User: The target is a putative acetyltransferase from Oceanicaulis: MPETTLTRLEPDQFDAVNAMILRSKAFWGYDADMMAKMETVLRLDPAAAAEGRAIAAWQAGAPMGLAQISAPYEAEGGFAVMLDLLFIAPEAIGSGLGKQLYDWALDQARMADAVSLHILSDPNARGFYTAMGASFVEDRPSKLIPDRVLPWLEHRLT

The starting design is a 64-residue minibinder: MNKDDILLSIYVIDKNGESTLEKFKLKGVTLKEAEKKEKEYKDYYTSKGYEFYSSLKIDGEIEN

Computed backbone of the complex, before any changes:
Amino acid sequence: MPETTLTRLEPDQFDAVNAMILRSKAFWGYDADMMAKMETVLRLDPAAAAEGRAIAAWQAGAPMGLAQISAPYEAEGGFAVMLDLLFIAPEAIGSGLGKQLYDWALDQARMADAVSLHILSDPNARGFYTAMGASFVEDRPSKLIPDRVLPWLEHRLT
Amino acid sequence: MNKDDILLSIYVIDKNGESTLEKFKLKGVTLKEAEKKEKEYKDYYTSKGYEFYSSLKIDGEIEN
């Protein structure tokens, strides 16, 4: 089994990771028009990488996963952190990598003294997040794609 | 056309390896207007031979 290595990102890795994000999203079967709209905003944030708020998983030099969190922000009851990105390569599905990356995000949120982790979920990913311990709060309209609604989820840390 | 506040994050590395991180909140813009601004910065820095990386984030809108 190829060994998985989790590392902070360097700039020369951004393009490969961004390509993996798009492959992961496309795995749900979105058509080309939908993918074109999503591509403009589905990129790792170089500020998050520089500030240690992103981590990538590698196997044999290939990017297999990415998690990115926001800086803390004020929310009801204290600070919250958003899970900005959580993507795994299609070939890594079922490997446990999604849980590893999610647990990393929880640990980072706890170290930032957040009271909750917030997630705006792809409808196809909701089951994964609820299995990880997040709870459904409400549907929210997409600001990017007309008539699309997205599950808003919360993982309470306190 | 939908207008929103869009965060443009820019990470630039000059020829000496020195990096700069800039964040711009583009207020009341369409995504196309934000992409145009992003391209202006990209063209400017790449014309100097610098490495350029960026992202656009619609406020409150990244779906997983």
């Amino acid at each position: 089994m190829p060994e998985t290595t989790l590392t902070r990102l360097e700039p020369d890795q951004f393009d490969a990771v961004n390509a993996m994000i798009l492959r992961s999203k496309a795995f749900w079967g979105y058509d080309a028009d939908m993918m074109a709209k999503m591509e403009t905003v589905l990129r790792l944030d170089p500020a998050a990488a520089a500030e240690g708020r992103a981590i990538a998983a590698w196997q044999a030099g290939a990017p297999m996963g990415l998690a990115q969190i926001s800086a803390p922000y004020e929310a009801e009851g204290g600070f919250a952190v958003m899970l900005d990105l959580l993507f795994i390569a299609p070939e890594a599905i079922g490997s446990g990598l999604g849980k590893q990356l999610y647990d990393w995000a929880l640990d980072q949120a706890r170290m930032a003294d957040a009271v909750s982790l917030h997630i705006l979920s792809d409808p196809n990913a909701r089951g994964f997040y609820t299995a990880m311990g997040a709870s459904f709060v409400e549907d929210r309209p997409s600001k990017l794609i007309p008539d699309r609604v997205l599950p808003w989820l919360e993982h309470r840390l306190t | 056309m939908n207008k929103d506040d869009i965060l443009l994050s820019i990470y630039v590395i000059d020829k000496n390896g020195e990096s700069t991180l800039e964040k711009f909140k583009l207020k009341g813009v369409t995504l196309k207007e934000a992409e145009k601004k992003e391209k202006e910065y990209k063209d400017y820095y790449t014309s100097k031979g610098y490495e350029f990386y960026s992202s656009l984030k619609i406020d409150g809108e990244i779906e997983n």

How does it sit on the target?

Model: The binder's strands cover target P11, F14 and P46, and its helix lies against target T40 and R43. Its C-terminal tail runs past target K143 to reach K25, R148 and the strand around L85. All structures and outcomes here are model predictions, so experiments might show something different.

User: I'll call the best design so far the parent sequence. Would the binder's E38->Q variant be preferred over it?

Model: No, the parent sequence is predicted to bind better. E38, in the helix, forms a salt bridge with target R43. Glutamine is similar in size but uncharged and makes no lasting contact, so the charge probably matters.

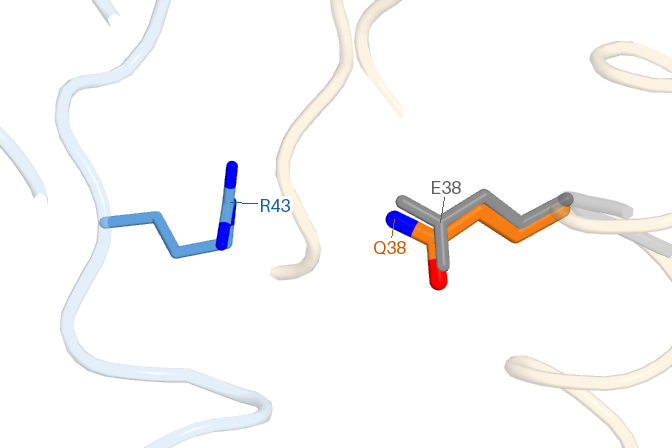
E38->Q near target R43, with the old side chain gray, the new one orange and target residues blue. Only one of the repeated predictions is pictured each time, with dashes for its possible hydrogen bonds; the text follows the consensus of the predictions, so the two can differ.

User: What's the binding outcome of E63->D?

Model: No meaningful shift is predicted. This tail residue remains acidic, keeping its salt bridges to target K25 and R148 and its contact with L150. A backbone hydrogen bond to K25 appears, but the mutation is not carried forward.

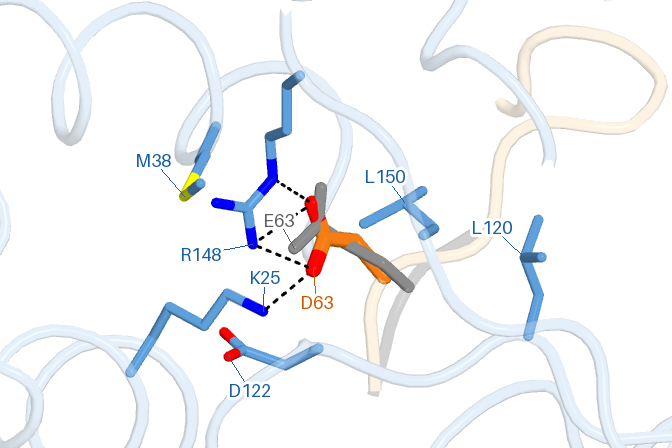
E63->D among target K25, D122, R148 and L150.

User: Does E61->M leave binding intact?

Model: Yes, essentially untouched in the prediction. Tail residue E61 hydrogen-bonds to target S142 and the K143 backbone. Methionine gives up those bonds and lies against K143 and L144, perhaps compensating with nonpolar contact.

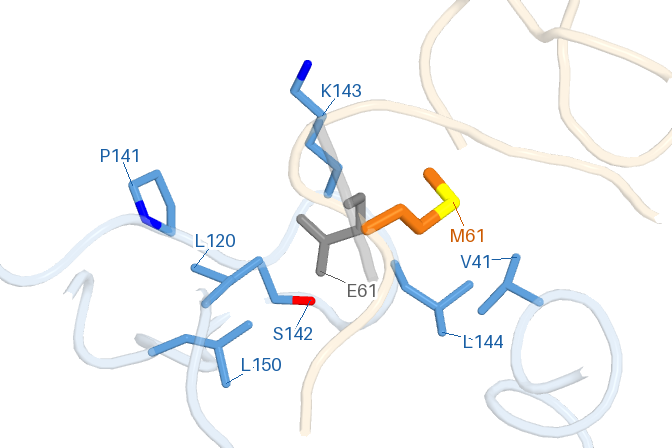
E61->M beside target S142, K143 and L144.

User: For the S54->E variant, which way does binding move?

Model: Sharply downward, by prediction. S54, in the third strand, makes a backbone hydrogen bond to target R43, whereas the variant cannot be placed reliably. A larger, charged side chain may fit poorly so near target D45.

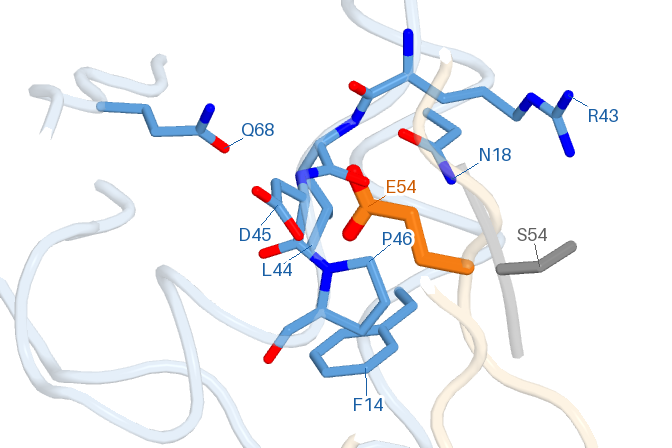
S54->E laid onto the parent sequence's pose, near target R43, L44 and D45.

User: What does N64->Q do to the strength of the complex?

Model: Nothing notable is predicted. The terminal asparagine hydrogen-bonds to the backbone of target L83, L85, L86 and L120. The longer glutamine keeps the L83 and L120 bonds, stays against Y129 and reaches F87, which may offset its losses.

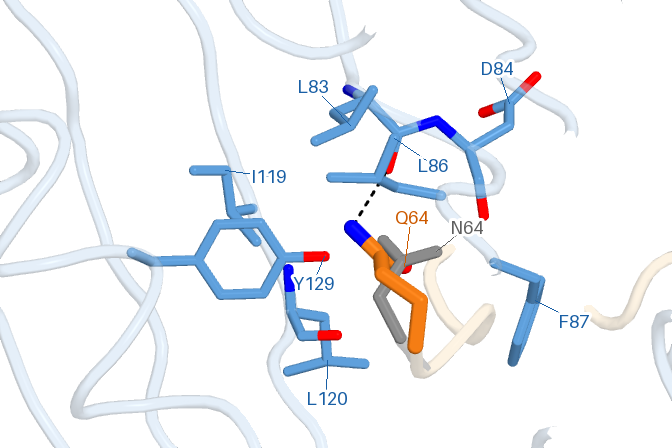
N64->Q among target L83, F87, L120 and Y129.

User: How does E63->R change affinity?

Model: It probably lowers it, according to the model. Arginine loses the salt bridges to target K25 and R148, which would be expected to repel it, and finds no stable partner. Binder N64 also loses its bonds to target L86 and L120.

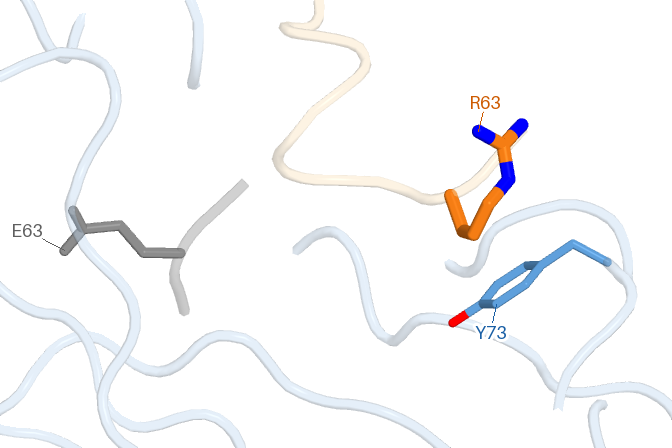
E63->R near target Y73, with the old binder laid onto the new pose.

User: Would L31->R be preferred over the parent sequence?

Model: No, the parent sequence has better predicted binding. L31, in the helix, rests on target T40. Arginine keeps that contact and adds a hydrogen bond, but binder I58 comes away from target V41 and K143, and binder E61 loses its bond to target S142. The gain seems not to cover the disruption.

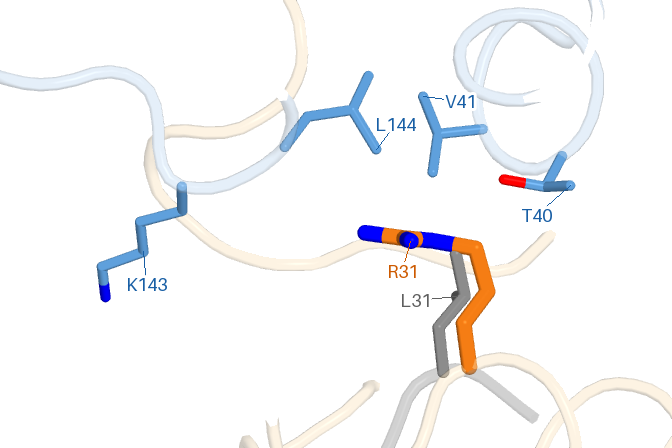
L31->R near target T40, V41 and K143.

User: What's the binding outcome of E63->V?

Model: A large predicted reduction, with no dependable pose. Valine cannot replace glutamate's salt bridges to target K25 and R148, and its branched shape may also constrain the tail.

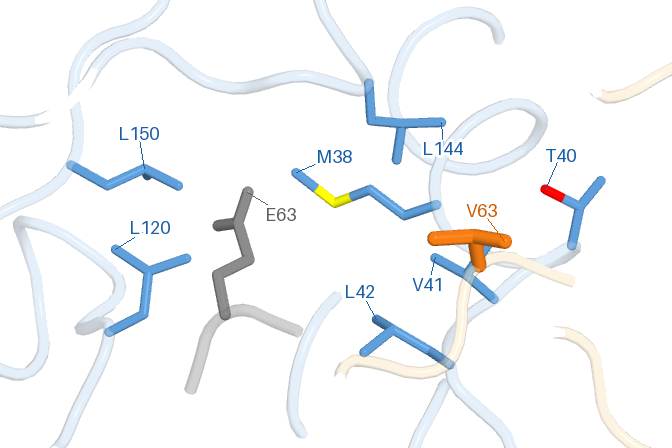
E63->V laid onto the parent sequence's pose, near target M38, V41 and L150.

User: Does the binder's Y41->K mutation leave binding intact?

Model: No, it is predicted to impair binding. Neither residue at this helix position touches the target consistently, so the contacts don't explain it. An effect on the binder's own fold is possible.

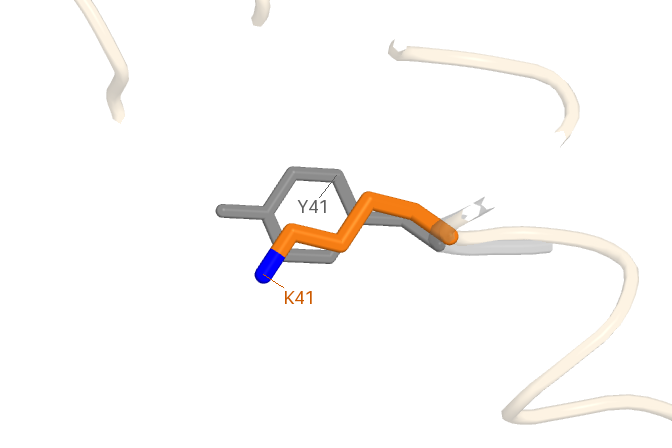
Y41->K, with no target residue close enough to draw.

User: In which direction does L31->K move binding?

Model: Steeply downward in the model. Leucine's contact with target T40 gives way to an uncertain pose. Together with the arginine variant, this suggests that a long, positive side chain is unsuitable here.

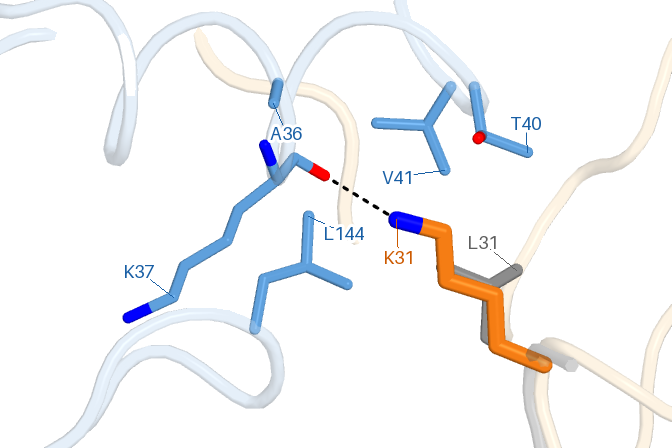
L31->K near target K37, T40 and V41.

User: What does Y53->M do to the complex?

Model: It is predicted to weaken it, and the variant's placement is unclear. The tyrosine, in the third strand, lies against target P11 and F14. Flexible methionine may be a poor substitute for a flat ring on that surface.

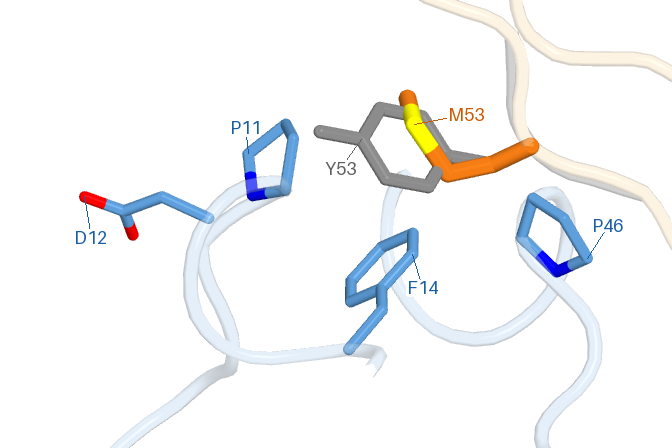
Y53->M beside target P11 and F14.

User: How does I62->R change affinity?

Model: Predicted affinity is probably unchanged. In the tail, I62 touches target D84 and L85. Arginine stays against D84 and exchanges the L85 contact for a hydrogen bond to the target's R43 backbone, so a nonpolar side chain seems unnecessary here.

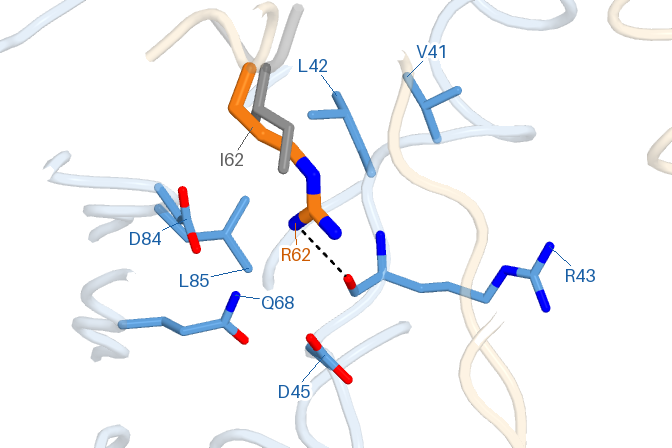
I62->R among target R43, D84 and L85.

User: Would Y11->L be preferred over the parent sequence?

Model: Yes, it is predicted to bind better. In the first strand, tyrosine touches target P11 and P46. Leucine keeps these and also reaches target F14, suggesting that its branched shape fits this nonpolar patch more closely. This variant becomes the parent sequence.

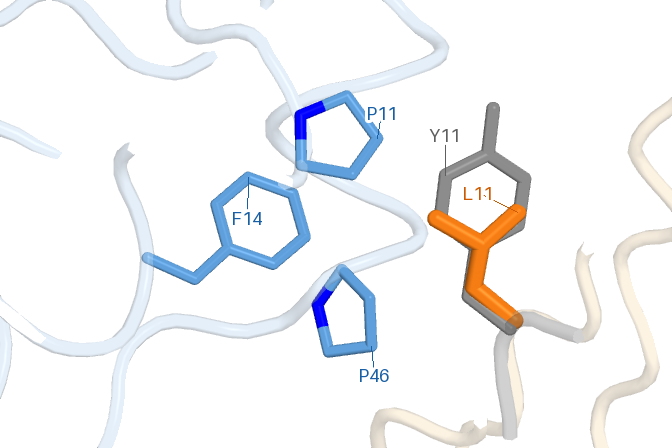
Y11->L against target P11, F14 and P46.

User: With L11 in place, what's the outcome of E63->R?

Model: A reduction in predicted binding. Arginine now rests on target D84, but the salt bridges to target K25 and R148 are gone again. Binder N64 also loses its hold on target L83 and L85, so the charge reversal appears to unsettle the tail.

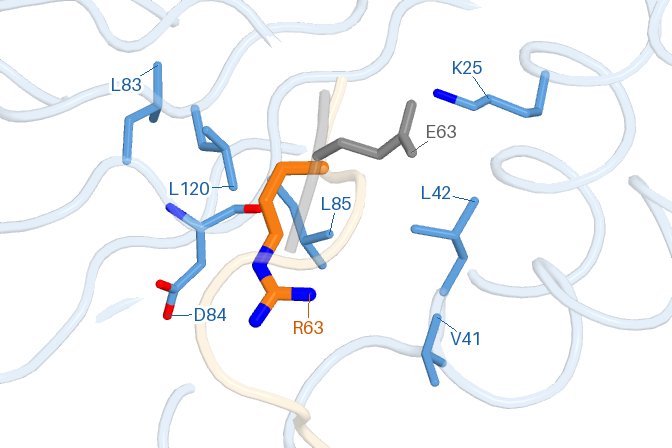
E63->R near target K25, D84 and L85.

User: Does I62->S leave binding intact?

Model: Yes, and it improves predicted binding. Isoleucine rests on target D84, whereas serine hydrogen-bonds to the target's L120 backbone. Binder S55 and K57 gain packing against target D45 and D84, respectively. A small polar residue may let the tail settle closer, and S62 joins L11 in the parent sequence.

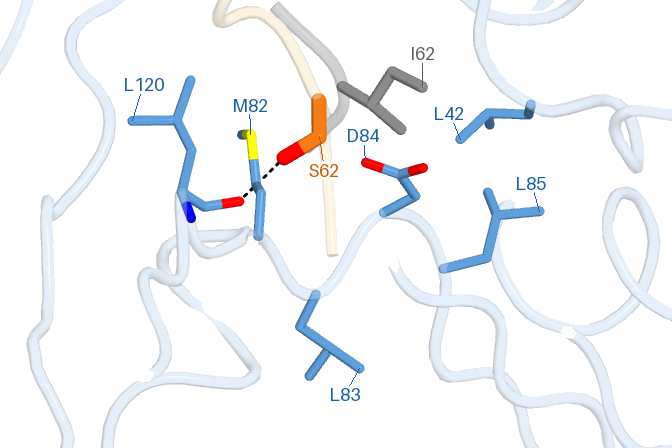
I62->S near target D84 and L120.

User: On this parent sequence, which way does E63->D move binding?

Model: Upward: predicted binding improves. Aspartate keeps the salt bridges to target K25 and R148, while binder L31 shifts from target T40 to V41. The same mutation was neutral earlier, so the shorter acid may suit the sequence with L11 and S62, though the contacts show no clear cause. D63 is carried forward.

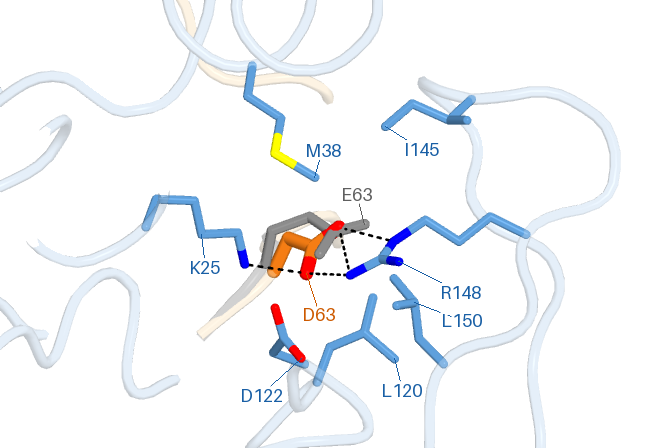
E63->D among target K25, R148 and L150.

User: What does E38->F do to the strength of the complex?

Model: It weakens it in the prediction. Phenylalanine loses the salt bridge to target R43 and makes no persistent contact in return. As with glutamine, removing the charge is the likely cost.

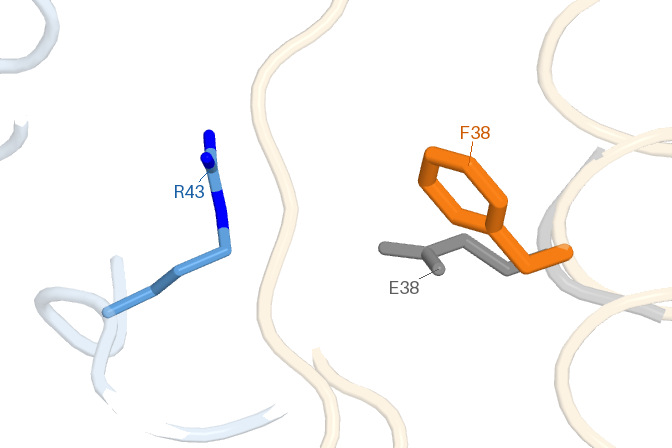
E38->F near target R43.

User: How does N2->S change affinity?

Model: The model suggests it stays about the same. N2, in the N-terminal loop, has no regular target contact, and serine only grazes target K143. Binder D4 loses its salt bridge to K143, apparently at little cost.

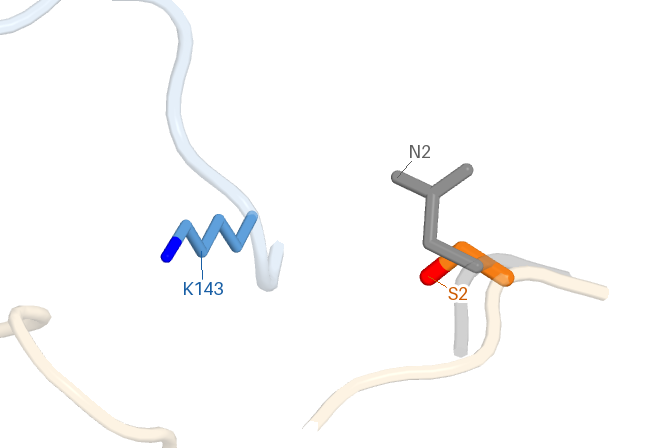
N2->S near target K143.

User: Would L11->F be preferred over the parent sequence?

Model: No, the parent sequence is predicted to bind better. Like the original tyrosine, phenylalanine touches target P11 and P46 but misses F14. Since it lacks tyrosine's hydroxyl, the ring shape itself seems to be the drawback.

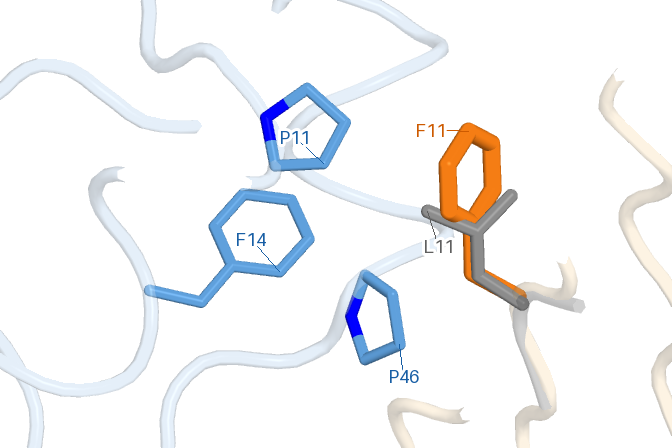
L11->F against target P11, F14 and P46.

User: Which design is best overall?

Model: The one carrying Y11->L, I62->S and E63->D. It is predicted to bind far better than the starting design, with a confidently modelled interface.

Its sequence is: MNKDDILLSILVIDKNGESTLEKFKLKGVTLKEAEKKEKEYKDYYTSKGYEFYSSLKIDGESDN

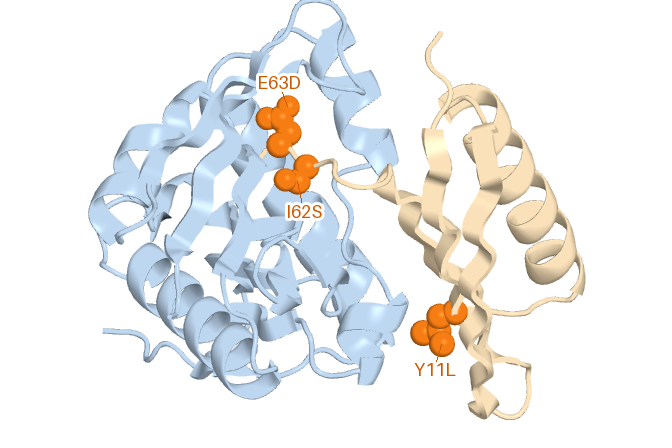
The final complex, with the target pale blue, the binder pale orange and side chains that differ from the start as orange spheres.

User: What does this target want from a binder?

Model: The predictions favor nonpolar cover for target P11, F14 and P46, with leucine at binder position 11 and tyrosine at 53. They also favor acids facing the target's basic residues: glutamate at binder 38 for target R43, and an acid at binder 63 for target K25 and R148, preferably aspartate once L11 and S62 are present.

Elsewhere in the binder, they favor serine at 62, bonded to the target's L120 backbone, and keeping L31, Y41 and S54. Position 64 accepts either asparagine or glutamine against the target's backbone, and positions 2 and 61 tolerate the mutations tried.

The choices to avoid, by these predictions, are arginine or valine at 63, loss of the charge at 38, a positive residue at 31, lysine at 41, glutamate at 54, methionine at 53 and an aromatic ring at 11.